Designing a minibinder against a DUF3990 domain protein

A tryptophan on a beta strand is the landmark of this site on a DUF3990 domain-containing protein from Gammaproteobacteria. It forms a hydrophobic patch with a phenylalanine and an isoleucine, and acidic side chains and the start of the target chain complete much of the site. The binder is a 70-residue miniprotein. All the structures and binding effects described here are inferred by computation, and none has been observed in an experiment.

Target sequence: MNEILSYHGTLESDGNNIVSGAIGVKLGGGELGQGFYLGDMAHEAFAWAKKRGARYKKPYAVVKFEMTEMDFFSFDILSIDRDIALYWKRKIKYKGVPQSYNFGVDMVWSPIVGGNIEDANQYKWESASAEKYLNGSSVLRVKV

Starting binder: EIVTITVYAKGLTESQLDFIRRQARRYGVDVTIVNLNADSPDRPNLFRVTFRGDEKDAEHLAELLEKLAR

This is the structural model for those sequences.
């Protein structure tokens, strides 16, 4: 009951590394800058994973993350609306804000704004504290 | 054990509203969310959120919502 679910779609080899605790917030990136991105909707994670698998002709995987509500709300979370997320996506992609951009919080909670997606959200984990937590034993990481 | 609990919350983002709906579904609790200021673009959103379900689950969701509204 007290679990928060999120999903990461990737190539299977990367997924195996993620399950074993090899997450790096400075290794990843996305539409809101540098970080490790989880989605709240499994079907979007599967769609992304399948697209990457097809592109690189390699097996794909989705890793499910389970964390407690207590842990989740212990972090410094910046929640932003769609218009703010679109603003930053455009600045990072087109207006000279670097792809390494960091909001200065543990996690950014946002709608997914790429690809005209309307019913899915993202958790952008970007701090050293977040990285340690996501790799730790308090978080279940399992391929689905 | 079925109860109805109403909570008022300001300033919830789209992602926070989706999260509350998703958690309510996971707990088997019905949720209704109404923006009381939908017709007043000059006022900040004010959400009336109603949970209906098992007392313990509905109370938990109300507490979760209050954490978001801080």

The binder's first helix sets Ser15, Gln16 and Phe19 against that tryptophan, the target's Trp109. Its second helix meets target Glu69 and Phe73. Each round mutates the reference, meaning the best binder so far, beginning with this one.

Round 1. What happens on mutating Ser15 to Gly, early in the first helix? Result: the variant is a far poorer predicted binder. The serine rests against target Trp109 and Asn121 and hydrogen-bonds to the latter, whereas the glycine version cannot be placed on the target with confidence. Glycine has no side chain for those contacts and tends to loosen helices, and either could matter.

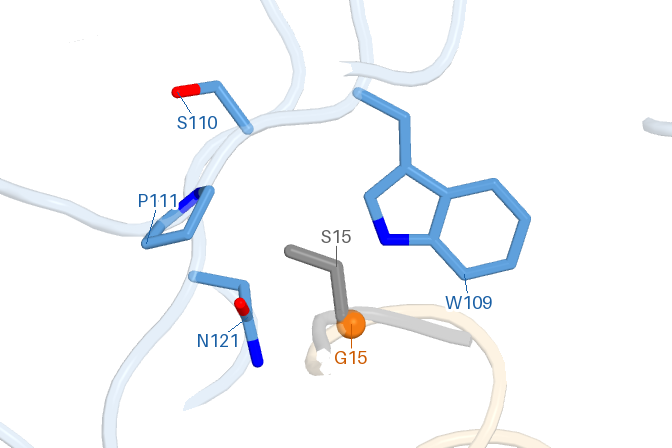
Ser15 to Gly, with the old side chain in gray, the new residue in orange, and target Trp109, Ser110, Pro111 and Asn121 in blue. These views use one predicted model apiece and draw its polar contacts as dashes; a bond that most other predictions lack is treated as absent in the text.

Round 2. How about Ser15 to Gln, a longer polar side chain? Result: binding is much less likely, by the model. No reliable bound arrangement emerges. Glutamine can form hydrogen bonds as serine does, so the trouble may be its length in the space beside target Trp109 and Asn121.

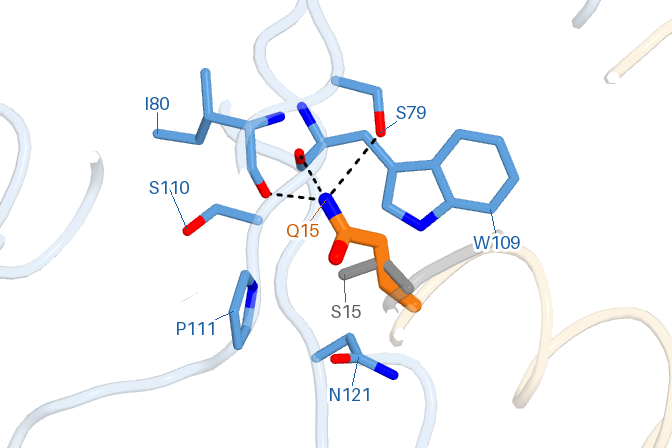
Ser15 to Gln among target Ser79, Ile80, Trp109, Ser110, Pro111 and Asn121.

Round 3. What comes of pairing Gln23 to His in the first helix with His60 to Trp in the second? Result: the modelled interface deteriorates sharply. In the reference, both residues hydrogen-bond to target Glu69, while Gln23 also reaches the backbone of target Glu3 and His60 reaches target Asn2. The variant has no convincing docked position. The new rings may disrupt this polar network, but their effects cannot be separated here.

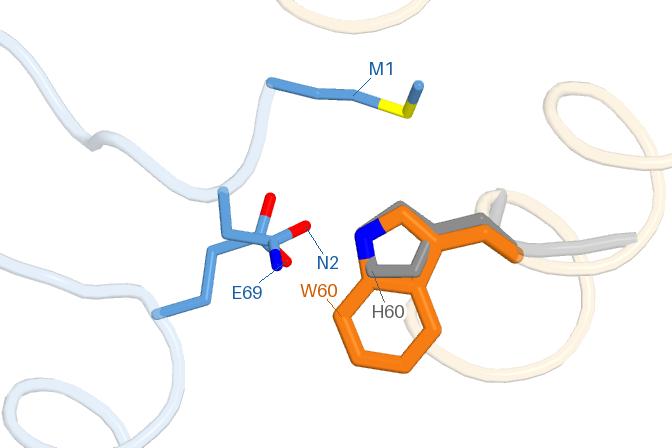
His60 to Trp near target Met1, Asn2 and Glu69, with the variant overlaid on the earlier design's pose.

Round 4. What does Glu14 to Ala do at the start of the first helix? Result: it is expected to reduce affinity. Alanine keeps the backbone hydrogen bond to target Asp81, but gives up the salt bridge with target Arg82 and the contact with target Pro111. Those side-chain losses are the likely cost.

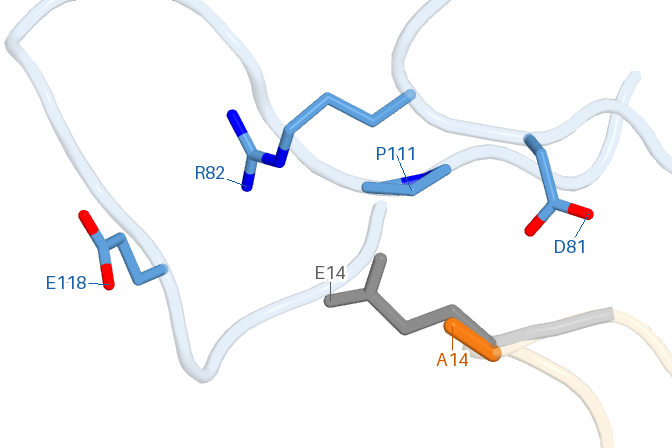
Glu14 to Ala beside target Asp81, Arg82, Pro111 and Glu118.

Round 5. How does His60 to Tyr fare as a single mutation? Result: predicted binding falls steeply. Histidine hydrogen-bonds to target Asn2 and Glu69, and with tyrosine the model cannot settle on a complex. Together with the tryptophan variant, this suggests that a larger aromatic ring is a poor match for this polar spot.

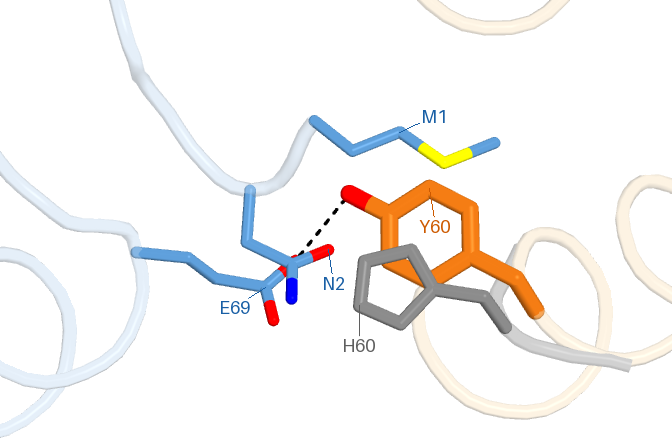
His60 to Tyr with target Met1, Asn2 and Glu69.

Round 6. One turn along the second helix, what is the effect of Leu64 to Phe? Result: the design is far less likely to bind, by the model. Leucine nestles against target Glu69 and Phe73, while the variant's placement is uncertain. Phenylalanine is also hydrophobic, but its broad, rigid ring may not fit where the branched leucine does.

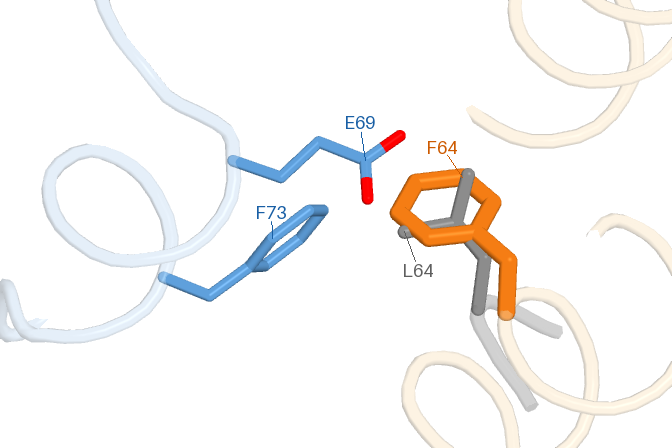
Leu64 to Phe next to target Glu69 and Phe73.

Round 7. What follows from Asp57 to Asn, which removes a negative charge from the second helix? Result: expected affinity is essentially unchanged. Neither residue makes a lasting contact with the target, which probably explains the indifference. Elsewhere, binder Ser15 gains a hydrogen bond to the backbone of target Ser110 and binder Gln16 meets target Ser79, to no clear benefit. The starting design remains the reference.

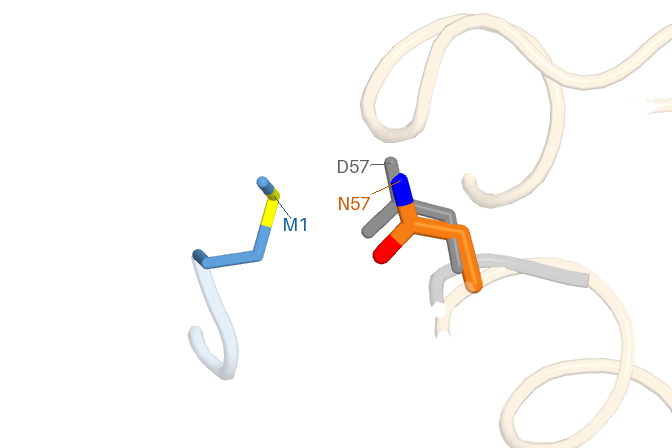
Asp57 to Asn, shown with target Met1.

Round 8. How does the first helix respond to Ser15 to Pro? Result: the modelled interface improves, and this variant becomes the reference. The hydrogen bond to target Asn121 goes, but proline keeps the packing against Trp109 and Asn121 and extends it to target Ser110 and Pro111. Its compact ring seems to suit this surface, and proline is often tolerated in a helix's first turn. Nearby, binder Thr13 now touches target Ile80 and binder Gln16 touches target Ser79, although binder Glu14 comes close to the similarly charged target Asp81.

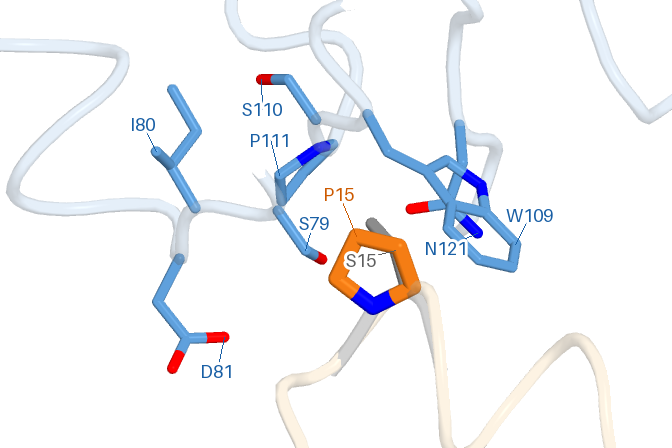
Ser15 to Pro, with target residues including Trp109, Ser110, Pro111 and Asn121.

Round 9. What about Thr13 to His, in the loop before the first helix, together with Gln16 to Met? Result: the pair makes a poorer predicted binder. Both positions keep their packing partners, though His13 hydrogen-bonds to the backbone of target Ser79 where threonine bonded to its side chain. Farther off, binder Arg22 loses its hydrogen bond to target Tyr123, and target Glu3 loses its backbone bond to binder Gln23 and its salt bridge with binder Arg26. New bonds from Glu14 and Arg26 to the target's backbone apparently do not compensate. Neither mutation can be blamed alone.

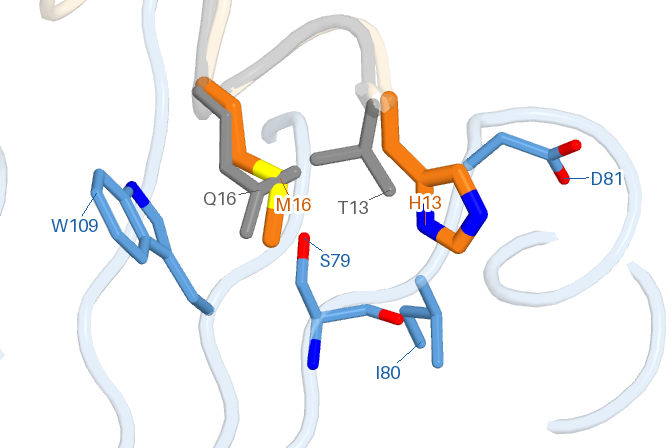
Thr13 to His and Gln16 to Met beside target Ser79, Ile80, Asp81 and Trp109.

Round 10. In the middle of the first helix, what does Phe19 to Trp do? Result: it is expected to reduce affinity greatly. Phenylalanine lies across the hydrophobic patch of target Ile4, Phe73 and Trp109, and with tryptophan no trustworthy complex is found. The patch plausibly has room for a phenyl ring but not for the larger indole.

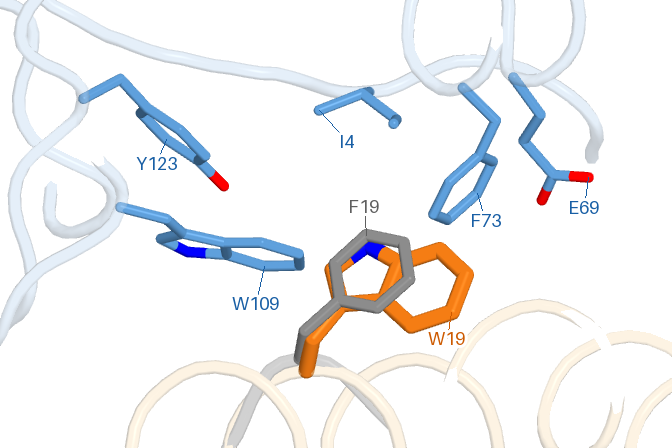
Phe19 to Trp among target Ile4, Glu69, Phe73, Trp109 and Tyr123.

Round 11. What happens when a side chain on each helix is shortened, Gln16 to Asn and Leu68 to Ala? Result: the variant is more likely to bind, by the model, and both mutations carry forward. Gln16 leaned on target Ser79 and Trp109, which asparagine only grazes. Leu68 lay against target Phe73 and Trp109, while alanine just brushes Phe73. Binder Arg26 also takes over from Gln23 in bonding to the backbone of target Glu3, losing its salt bridge there. These contacts do not explain the gain, and neither mutation can be credited separately.

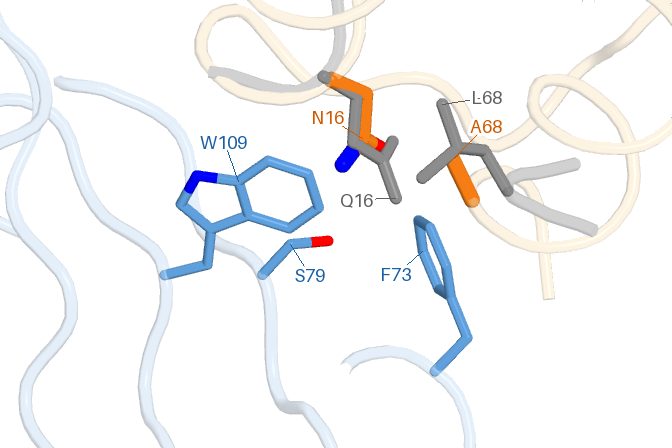
Gln16 to Asn and Leu68 to Ala with target Phe73, Ser79 and Trp109.

Round 12. What is the effect of Gln23 to Lys, which adds a positive charge to the first helix? Result: it is expected to enhance affinity, and the lysine joins the reference. Glutamine offered target Glu69 a hydrogen bond. Lysine forms a salt bridge with it and also hydrogen-bonds to the backbone of target Met1 and Glu3. An ammonium group suits a carboxylate and backbone carbonyls, which probably outweighs the losses elsewhere: binder Arg22's packing against target Asp40, binder Arg26's bond to target Glu3, and binder Tyr27's bond to target Asn2.

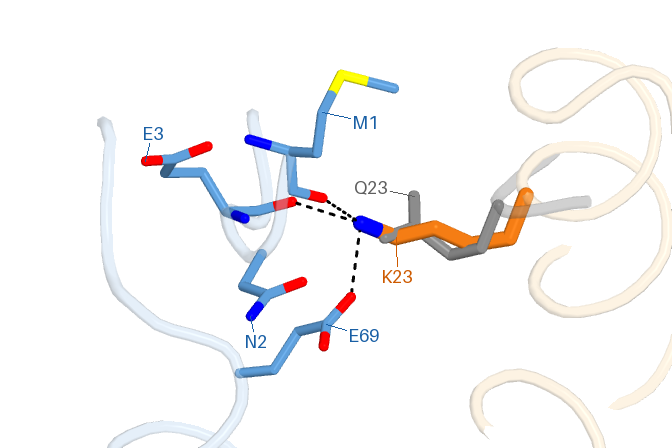
Gln23 to Lys near target Met1, Asn2, Glu3 and Glu69.

Round 13. How does Leu64 to Gln fare on the second helix? Result: the modelled interface deteriorates badly. Glutamine stays against target Glu69 and adds a hydrogen bond to it, but leucine's contact with target Phe73 disappears. Taken with the phenylalanine variant, this suggests that the position needs both a nonpolar surface and roughly leucine's shape.

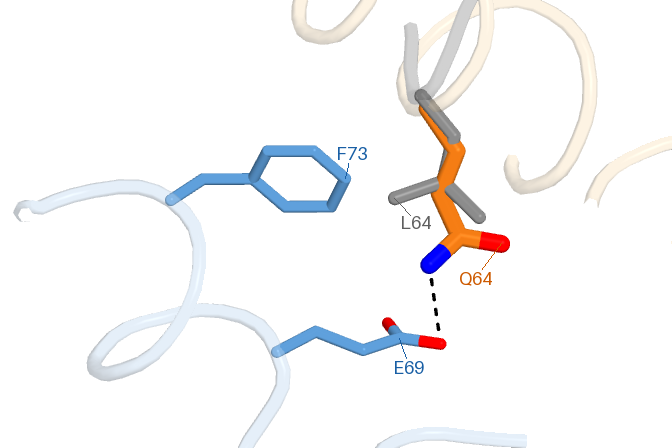
Leu64 to Gln beside target Glu69 and Phe73.

Round 14. Late in the first helix, what does Arg26 to Lys change? Result: predicted binding stays about level, and the reference keeps arginine. Arg26 rests on target Met1, whereas lysine finds no consistent partner, and binder Tyr27 also stops packing against Met1. That packing appears to contribute little.

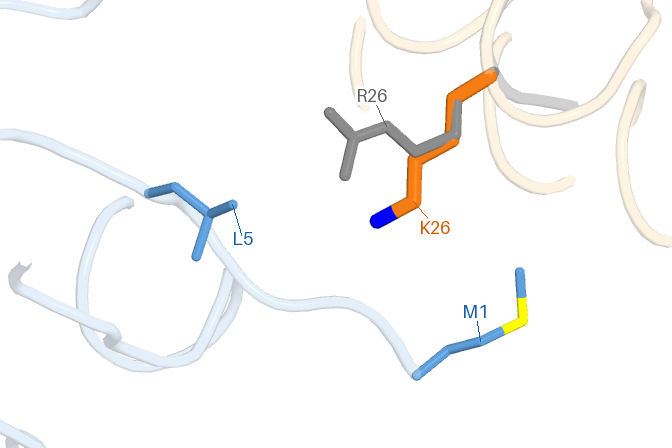
Arg26 to Lys with target Met1 and Leu5.

Round 15. What happens with Pro15 to Gln in the present reference? Result: this is a much poorer predicted binder. Glutamine hydrogen-bonds to target Ser79 and to the backbone of target Ile80 and Trp109, but lacks proline's contact with target Pro111. Its neighbours rearrange too. Binder Thr13 loses its packing against target Ile80 and Asp81, and binder Glu14 trades its backbone bond to Asp81 for contacts with target Arg82 and Pro111. As in round 2, glutamine may be too long, making its new bonds at the expense of the local fit.

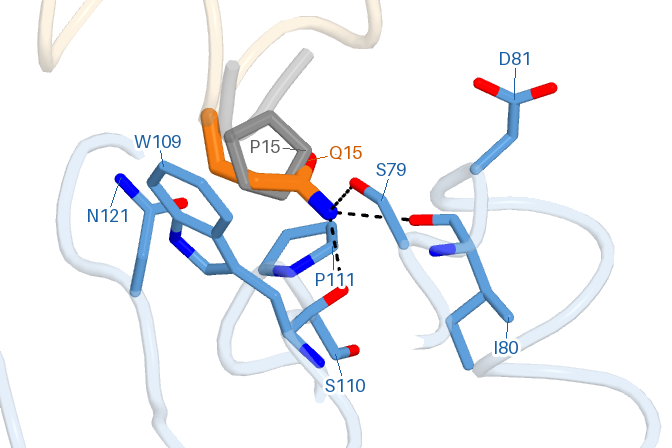
Pro15 to Gln, with target residues including Ser79, Ile80, Trp109, Pro111 and Asn121.

Round 16. How does Arg26 to Tyr play out? Result: binding becomes far less likely, by the model. Where arginine touched target Met1, tyrosine leaves the whole binder without a dependable position. Since lysine was tolerated, this spot may need a positive charge or a flexible chain, and tyrosine offers neither.

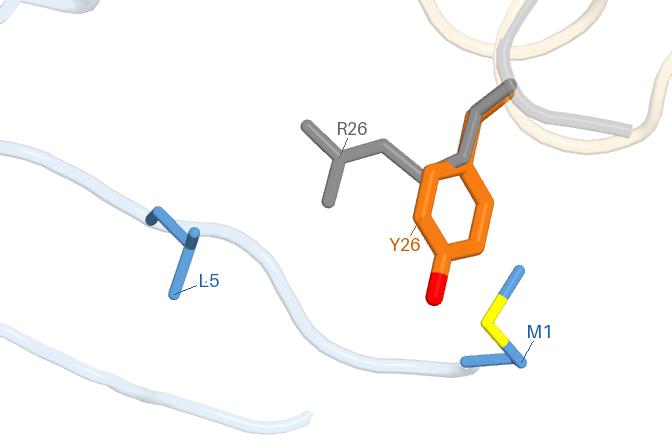
Arg26 to Tyr near target Met1 and Leu5, with the variant overlaid on the earlier design's pose.

The best design overall is the one from round 12, carrying Ser15 to Pro, Gln16 to Asn, Gln23 to Lys and Leu68 to Ala. It is a far better predicted binder than the start, and its interface is modelled with confidence.

Final binder: EIVTITVYAKGLTEPNLDFIRRKARRYGVDVTIVNLNADSPDRPNLFRVTFRGDEKDAEHLAELLEKAAR

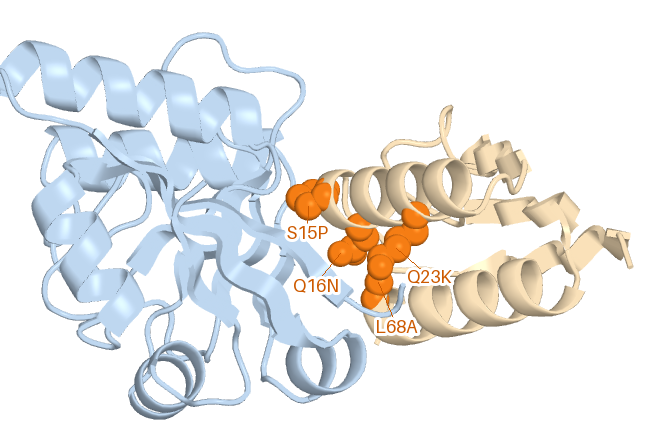
The whole final complex, with the target in pale blue, the binder in pale orange, and the side chains that differ from the start as orange spheres.

So what does this target want? The predictions favor a hydrophobic center of closely matched size: binder Pro15 against target Trp109, Ser110, Pro111 and Asn121, binder Phe19 across target Ile4, Phe73 and Trp109, and binder Leu64 against target Glu69 and Phe73. Beside this center, shorter side chains at binder positions 16 and 68 are favored, at least as a pair.

Around it, the predictions favor positive charges and hydrogen-bond donors facing the acidic residues. Binder Lys23 and His60 engage target Glu69, with the lysine also holding the backbone at the start of the target chain, and either arginine or lysine serves at binder position 26. Binder Arg22 pairs with target Asp40 and binder Asp18 bonds to target Asn121, though neither was varied. Glutamate is preferred to alanine at binder position 14, even though its salt bridge is absent from the final model.

The changes to avoid, by the model, are larger aromatic rings at binder positions 19, 60 and 64, tyrosine at 26, glycine or glutamine at 15, and glutamine at 64. In the center of this site, extra hydrogen bonds do not appear to make up for a lost nonpolar fit.